A binder at this site on the anti-sigma B factor antagonist from Gammaproteobacteria faces a mixed, largely helical surface, where aliphatic and aromatic side chains lie among polar and charged ones. Covering nonpolar surface releases water favorably, but any polar group buried along with it needs a new partner. The binder here is a nanobody. All structures are computer models, and every effect on binding is predicted from them rather than measured.

Target sequence: MNEINNDREVMSFEGDMTIYTAESIKQDLFSEISKKKHIDVDLSDVSEFDTAGFQALIFGKKYASDSGIELRICGASEAVSEVFQLYGMSDVLESHHES

Starting nanobody: QVQLQESGGGLVQAGGSLRLSCAASGTFGIILIMGWYRQAPGKEREFVATINIFGGAKYADSVKGRFTISRDNAKNTVYLQMNSLKPEDTAVYYCAVNLLDTRRLRLIRGYWGQGTQVTVSS

Structure prediction before any mutation:
Amino acid sequence: MNEINNDREVMSFEGDMTIYTAESIKQDLFSEISKKKHIDVDLSDVSEFDTAGFQALIFGKKYASDSGIELRICGASEAVSEVFQLYGMSDVLESHHES
Amino acid sequence: QVQLQESGGGLVQAGGSLRLSCAASGTFGIILIMGWYRQAPGKEREFVATINIFGGAKYADSVKGRFTISRDNAKNTVYLQMNSLKPEDTAVYYCAVNLLDTRRLRLIRGYWGQGTQVTVSS
């Protein structure tokens, strides 16, 4: 409904995306989505990642979708990839989705 | 608590197209993966296609290049565009979802629809 800026923003995370940081990460994602720019999330430098980190990304993706904002994952460390594999979503990280 | 409503099935000539839709309604979760499975008479249910919340799609080899899955996350709806249909595609098509329960973290629940018949005649 509202006009969306077609520019994309890269949002990079590093260090821990775990139960101890997940709420902060979620709030950072929500804040960035509120700027009405499409987002590429780069997780290449994330050293620790657990299911709470994954769920923060899922909440961010849902919020983006509800707001008309495209959120893509454009890079992932091994720690991130292992958790995505547990959820059956490793294909998100292995291929650059063509559409 | 999740209800799945399939639509779009029917009878079509070989070489034709159909678009299936499945809308999920209900409460208390985020749908991680939506997909389609099919079952022909006398056969086991088989995988057709899935799409995850980030848009990553997987297809059975038998439908690659002919079927396209997509989803609208805001509407909790998955679509299957079926082109170049063959008689071998005749089956009941079932919508399926895996849901992350927002009240109980790490709990994933699976749900199936009632199915919609697709019949492809020669």

Numbering is sequential along each chain and follows no antibody scheme. In the starting design, which is the first lead, Ile30 and Leu32 of CDR1 rest on target Ile58. Binder Phe54 in CDR2 sits among target Ile58, Lys61, Ile73, Phe84, Met89 and Val92, while CDR3 meets target Gln55, Phe59 and Tyr87. All edits are made in the binder.

The first variant combines Leu32Ala, Gly56Asn and Leu100Met, one in each CDR, and is predicted to destabilize the complex greatly. In the lead, Leu32 contacts target Ile58, Leu100 contacts target Gln55, and Gly56 grazes target Asp91. The variant cannot be placed reliably. Shortening Leu32 may remove useful nonpolar surface, although any of the edits could be responsible.

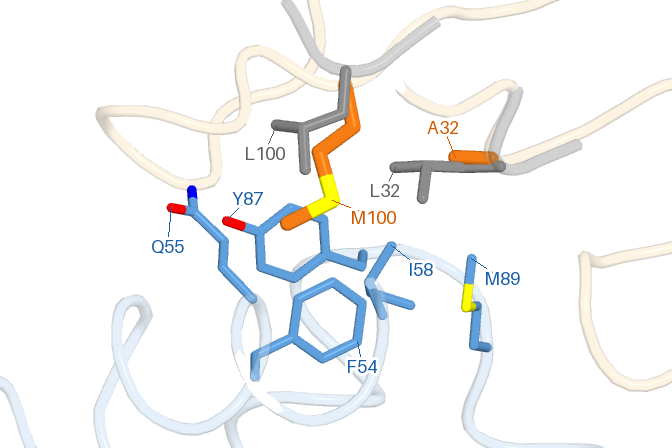
Leu100Met and Leu32Ala are overlaid on the earlier pose near target Gln55 and Ile58, with old side chains gray, new ones orange and target residues blue. Only one of the repeated predictions is pictured each time, with dashes for its possible hydrogen bonds; the description keeps to bonds found in a majority of the models.

With Ala57Leu and Lys58Leu in CDR2, computed binding goes down. Ala57 only brushes target Asp91, but Lys58 hydrogen-bonds to the backbone of target Gly88, which a leucine side chain cannot do. That loss is only a possible cause, since the edits come together and yield no dependable model.

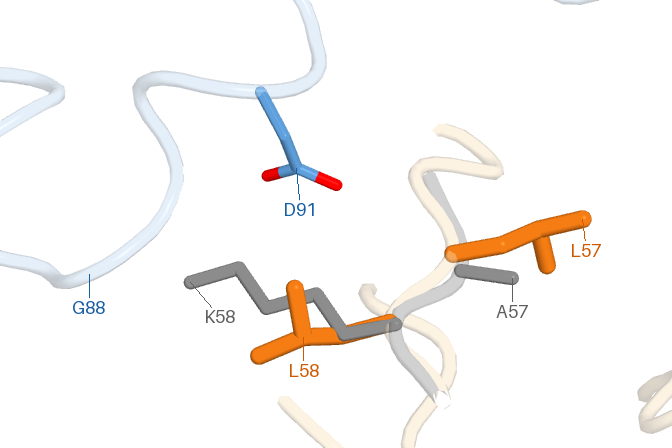
Lys58Leu and Ala57Leu are superimposed on the earlier pose beside target Gly88 and Asp91.

Leu32Phe and Ile33Val in CDR1, together with Arg106His in CDR3, are predicted to destabilize the complex. Position 32 leaves target Ile58 for target Phe54, Tyr87 and Met89, His106 reaches target Ile19 and Gln55, and position 33 stays marginal. The nanobody shifts, and its Ile30 and Ile53 also lose target Ile58. The new contacts apparently fail to repay the packing they displace.

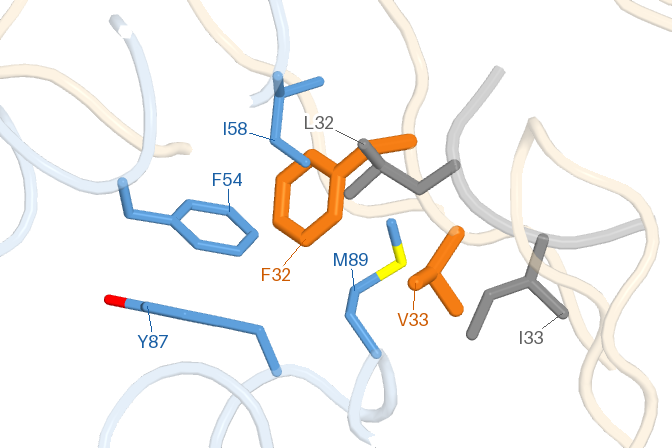
Leu32Phe and Ile33Val are shown with target Phe54, Ile58, Tyr87 and Met89.

For Ile30Thr, Leu32Val and Lys58Arg, computed binding falls steeply. Binder Ile30 ordinarily lies across target Ile58, Phe59 and Lys62. Both CDR1 edits reduce the hydrocarbon available to cover this patch, while arginine changes the group that bonds to target Gly88. No credible pose emerges to distinguish these effects.

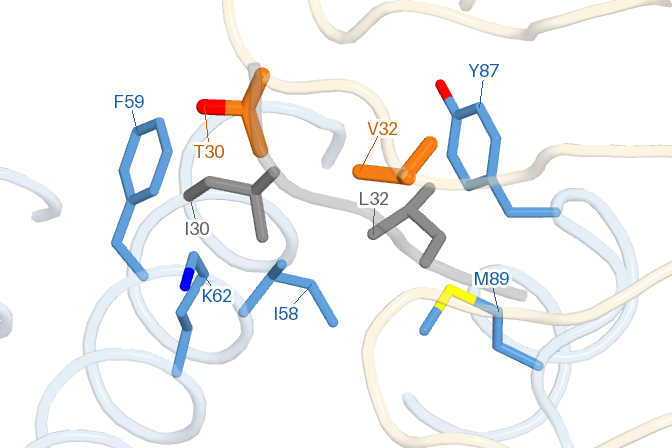
Ile30Thr and Leu32Val appear with target Ile58, Phe59, Lys62, Tyr87 and Met89.

Leu100Phe in CDR3 is predicted to stabilize the complex, and this variant becomes the current lead. The ring keeps leucine's contact with target Gln55 and extends to target Ile58, suggesting room for a larger nonpolar group. Elsewhere, binder Leu107 gains target Tyr87, while Ile53 loses target Ile58, Leu105 loosens from target Gln55, and Lys58 gives up its hydrogen bond.

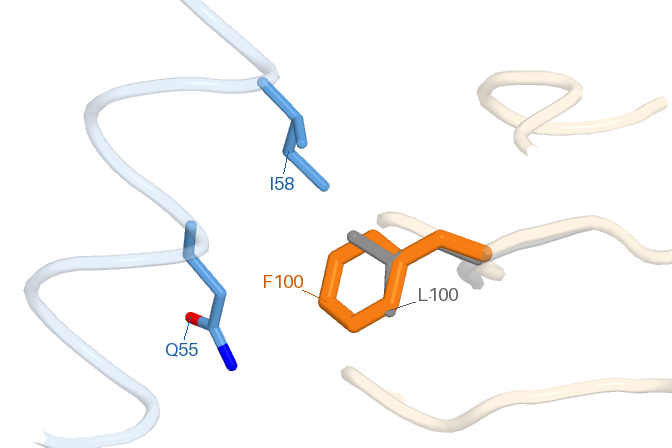
Leu100Phe is shown beside target Gln55 and Ile58.

Pairing Leu32Tyr with Phe54Thr sends computed binding sharply down. In the current lead, Leu32 touches target Phe54 and Ile58, and the binder's own Phe54 occupies a pocket formed by target Leu57, Lys61, Ile73, Phe84, Met89 and Val92. Threonine is probably too small and polar to fill it, and tyrosine may crowd its neighbors, but the variant has no trustworthy pose.

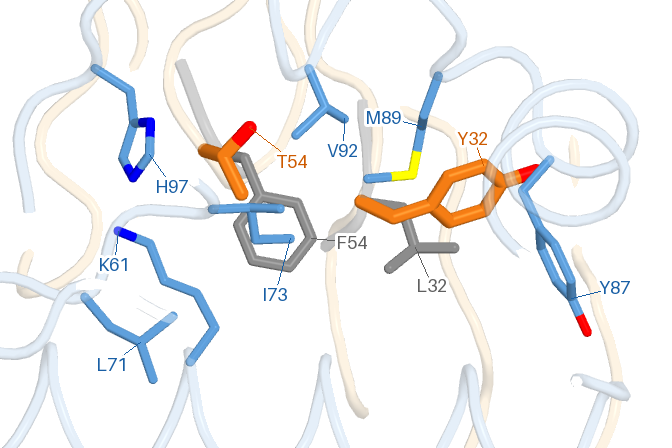
Phe54Thr and Leu32Tyr are laid onto the earlier pose among target residues including Lys61, Ile73, Tyr87 and Met89.

Leu32Ile in CDR1 and Leu105Arg in CDR3 raise computed binding, and both are carried forward. Ile32 retains target Ile58 and exchanges target Phe54 for Met89. Where Leu105 hardly reached target Gln55, arginine hydrogen-bonds to it and lies along target Thr51 and Ala52, as suits a long chain with a polar tip. Binder Phe100 also gains target Thr51, Phe54 and Tyr87. The contribution of each edit remains unresolved.

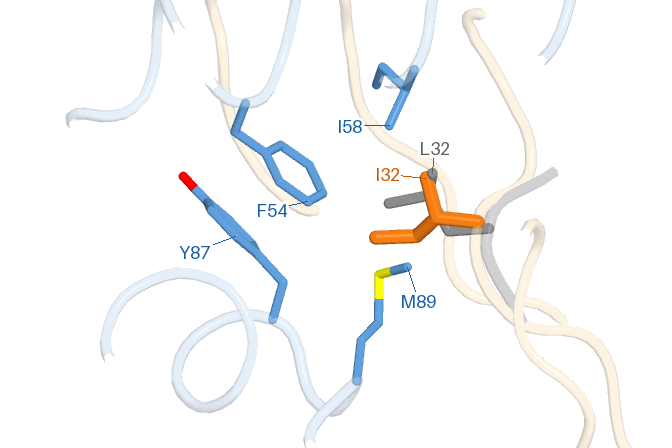
Leu32Ile is drawn with target Phe54, Ile58, Tyr87 and Met89.

Phe28Ser in CDR1 leaves computed binding essentially unchanged. Neither residue makes a lasting contact with the target, which may explain why the ring is dispensable. The current lead keeps Phe28.

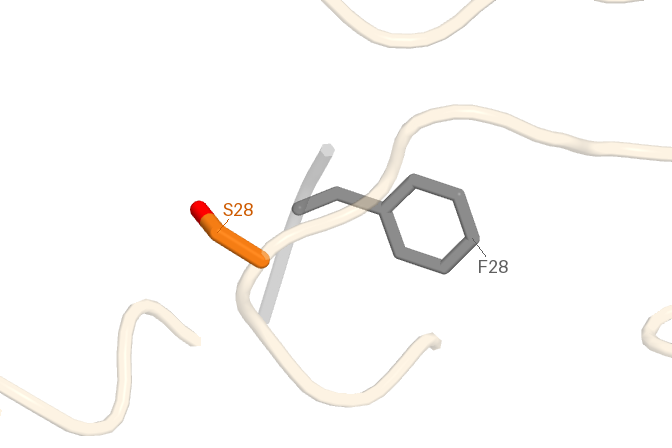
Phe28Ser is shown with no target residue near enough to draw.

Phe54Gln in CDR2 is predicted to destabilize the complex severely. The lead's ring is surrounded by target Lys61, Leu71, Ile73, Phe84, Met89 and Val92, and its backbone bonds to target Ser95. The variant finds no reliable placement, plausibly because an amide would shed water here with few polar partners in return.

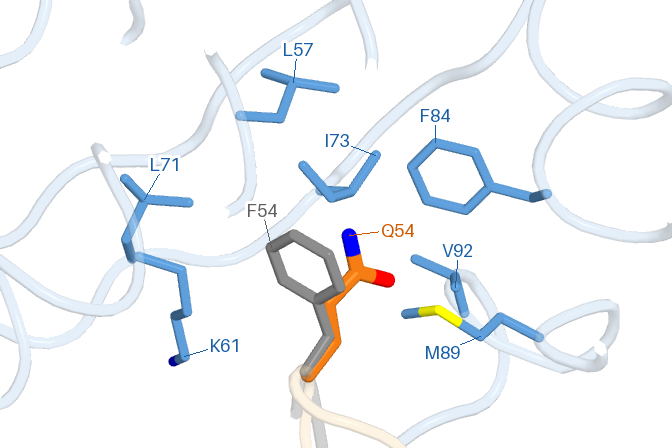
Phe54Gln is overlaid on the earlier pose amid target residues including Leu57, Ile73, Phe84 and Val92.

When Ile30Glu, Ile53Met and Thr102Asn are made across the three CDRs, computed binding drops a long way. Previously, Ile30 covers target Ile58 and Phe59, Ile53 meets target Ile58 and Lys61, and Thr102 touches target Phe59 while its backbone bonds to target Gln55. A carboxylate against the nonpolar patch could be costly, though the combined edits and an uncertain pose leave the cause open.

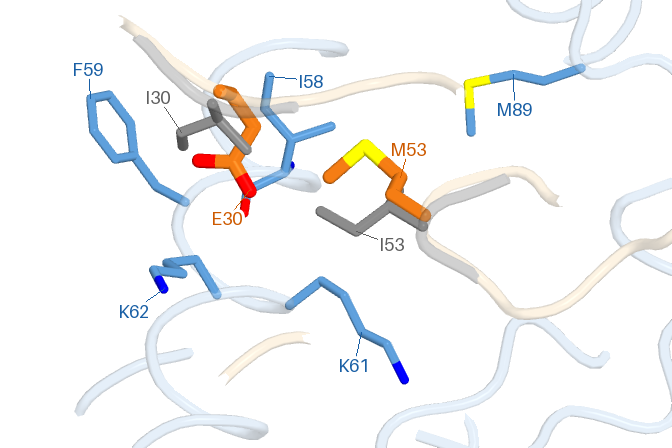
Ile53Met and Ile30Glu are placed on the earlier pose near target Ile58, Phe59, Lys61 and Lys62.

Gly56Ser in CDR2 lowers computed binding. Glycine skims target Asp91 and Ser95, whereas serine settles against Asp91. The added contact does not explain the decline; perhaps the loop prefers a backbone conformation that glycine adopts more easily.

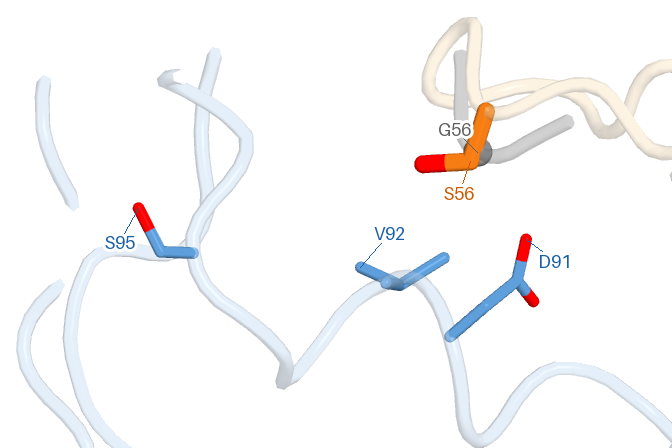
Gly56Ser appears beside target Asp91, Val92 and Ser95.

A large predicted destabilization follows Phe54Lys. No convincing pose replaces the ring's packing against target Ile73, Phe84 and their neighbors. Lysine offers some hydrocarbon, but it would bring a positive charge into a mostly nonpolar pocket bordered by target Lys61.

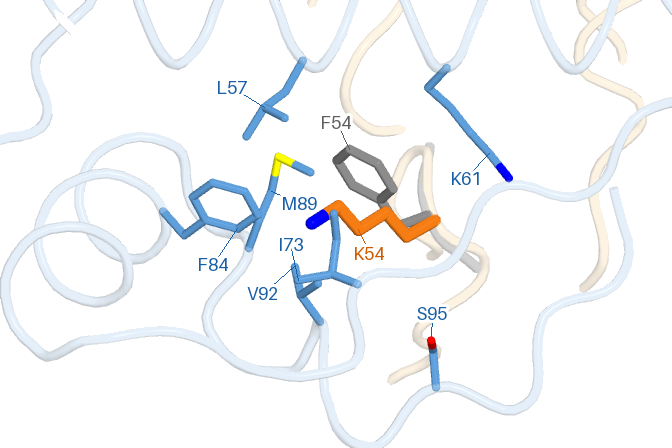
Phe54Lys is superimposed on the earlier pose with target residues including Lys61, Ile73, Phe84 and Met89.

With Phe54His, computed binding also goes far down, and the binder cannot be positioned with confidence. Histidine preserves a flat aromatic ring but is smaller and more polar. Aromaticity alone thus seems insufficient for the pocket around target Phe84 and Met89.

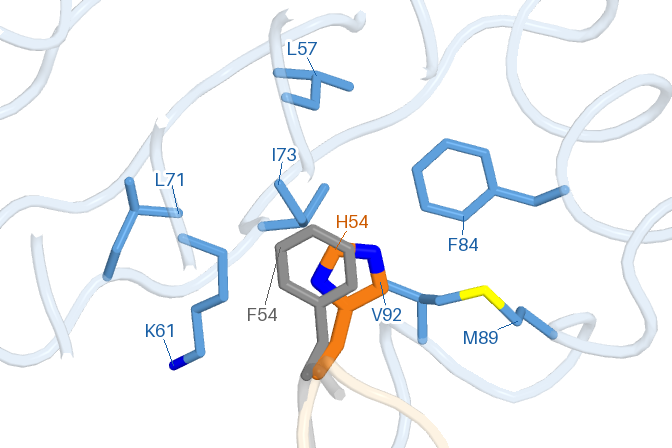
Phe54His is set on the earlier pose among target residues including Leu71, Ile73, Phe84 and Met89.

The CDR3 edits Arg104Ser, Arg106Glu and Leu107Ile are predicted to stabilize the complex, and all enter the current lead. Positions 104 and 106 have no persistent target contact before or after, and Ile107 keeps leucine's place on target Tyr87. Binder Arg105 gains a backbone hydrogen bond to that tyrosine, while Phe100 loses target Thr51. A change in loop shape or its reduced positive charge could account for the benefit.

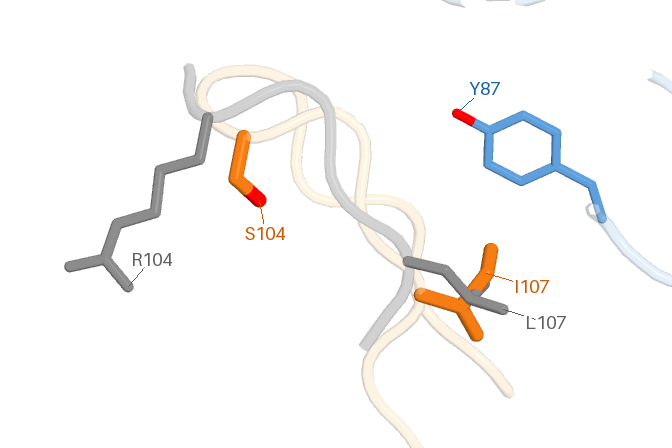
Leu107Ile and Arg104Ser are shown with target Tyr87.

Combining Ile30Val with Arg105His brings computed binding down sharply. Val30 keeps target Ile58 and Lys62 but loses Phe59. His105 merely grazes target Gln55, without arginine's packing on target Thr51 and Ala52 or its backbone bond to target Tyr87. Both replacements appear to lack reach, and either could dominate.

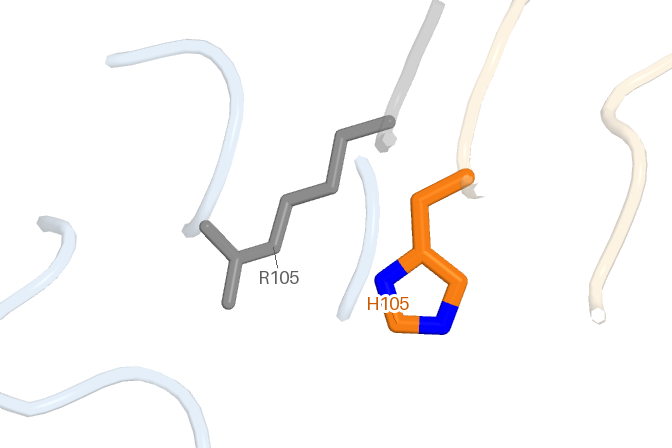
Arg105His is shown with the old binder laid onto the new pose and no target residue close enough to draw.

The reversions Phe100Leu and Ile107Leu are predicted to destabilize the complex. Leu100 touches target Gln55 and Ile58 but lacks the ring's contacts with target Phe54 and Tyr87, and Leu107 also lets go of that tyrosine. Binder Arg105 loses target Thr51 and Ala52, although its backbone gains a bond to target Gln55. These CDR3 residues may therefore help position one another.

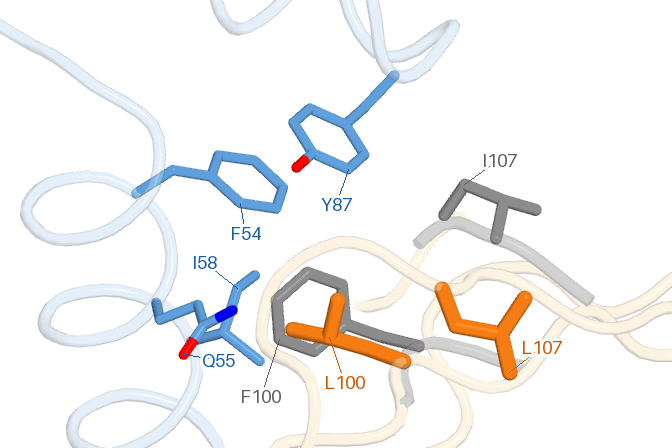
Phe100Leu and Ile107Leu are drawn with target Phe54, Gln55, Ile58 and Tyr87.

Ile51Val and Ala57Pro in CDR2, with Arg105Thr in CDR3, greatly reduce computed binding. Position 51 stays off the target and position 57 stays peripheral, while Thr105 retains only a glancing contact with target Gln55. Gains elsewhere, including the bond from binder Lys58 to target Gly88, do not compensate. Losing arginine's reach is again a plausible cause, though proline could also strain CDR2.

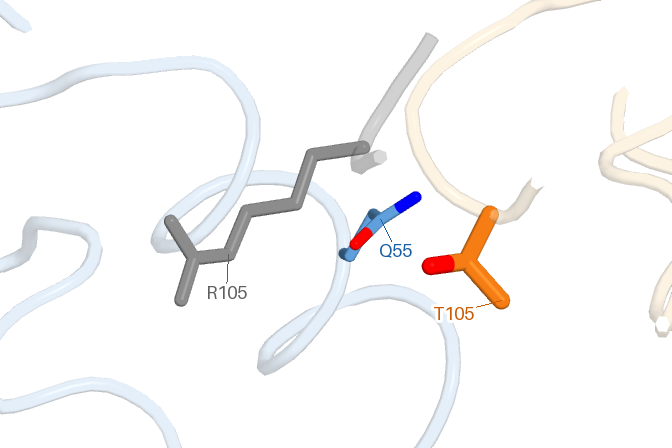
Arg105Thr appears near target Gln55, with the old binder overlaid on the new pose.

With Arg109Pro in CDR3, computed binding goes up, and the edit is kept. Neither residue contacts the target steadily, yet binder Ile32 gains target Phe54 and Lys58 recovers its hydrogen bond to target Gly88. The effect is presumably indirect, perhaps because proline restricts the loop to a suitable shape.

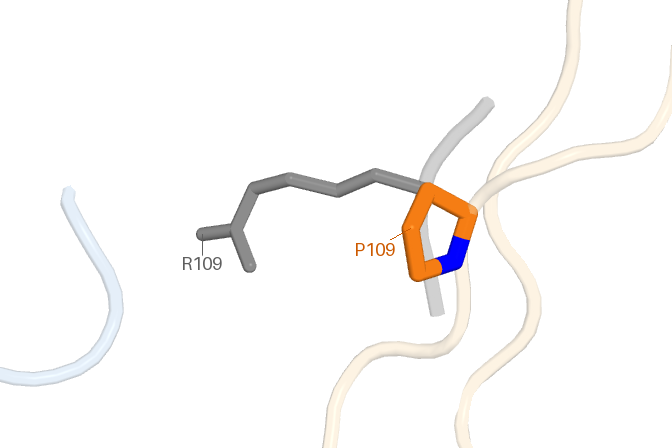
Arg109Pro is shown without target residues, none being close enough to draw.

Phe54Gly is predicted to destabilize the complex heavily. It removes the side chain that contacts target Leu57, Ile58, Lys61, Ile73, Phe84, Met89 and Val92, and no reliable pose remains. Because glycine adds no polar side chain, the result suggests that filling the pocket matters in itself, although extra loop flexibility may contribute.

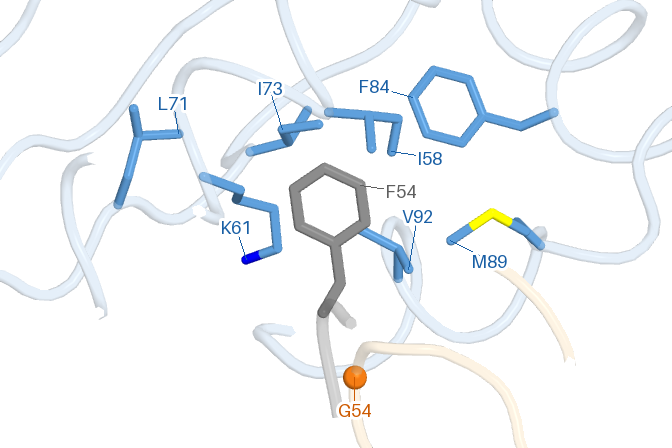
Phe54Gly is drawn among target residues including Ile58, Ile73, Phe84 and Val92.

The best design overall carries Leu32Ile, Leu100Phe, Arg104Ser, Leu105Arg, Arg106Glu, Leu107Ile and Arg109Pro. Its computed binding is far better than that of the starting nanobody, and its interface is modelled with confidence.

Final nanobody: QVQLQESGGGLVQAGGSLRLSCAASGTFGIIIIMGWYRQAPGKEREFVATINIFGGAKYADSVKGRFTISRDNAKNTVYLQMNSLKPEDTAVYYCAVNLFDTRSREIIPGYWGQGTQVTVSS

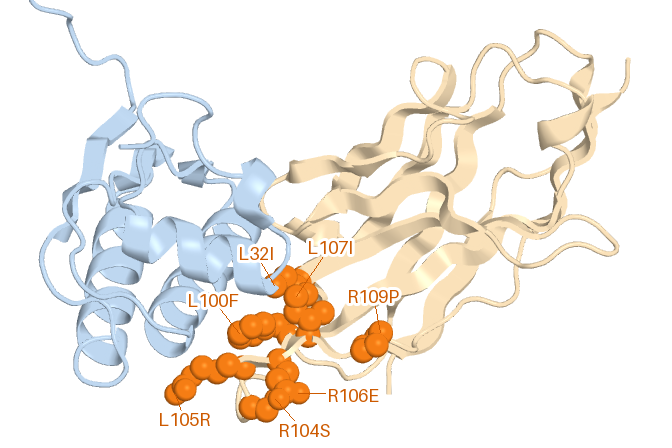
The final complex is shown with the target pale blue, the binder pale orange and side chains that differ from the start as orange spheres.

Against this target, the predictions favor a large hydrophobic ring at binder position 54, filling the pocket around target Ile73, Phe84, Met89 and Val92. They favor isoleucines at binder positions 30 and 32 over target Ile58, and phenylalanine at 100 against target Phe54, Gln55 and Tyr87. The preferred CDR3 also has a long arginine at 105 beside target Thr51, Ala52 and Gln55, and isoleucine at 107 on target Tyr87, although the evidence for 30, 32, 105 and 107 comes from combined edits. In supporting positions, the models prefer glycine at 56 and proline at 109, with Lys58 retained near the backbone of target Gly88. They argue against small, polar or charged residues at binder position 54 and, less conclusively, against shortening 30 or 105 or changing the size of 32.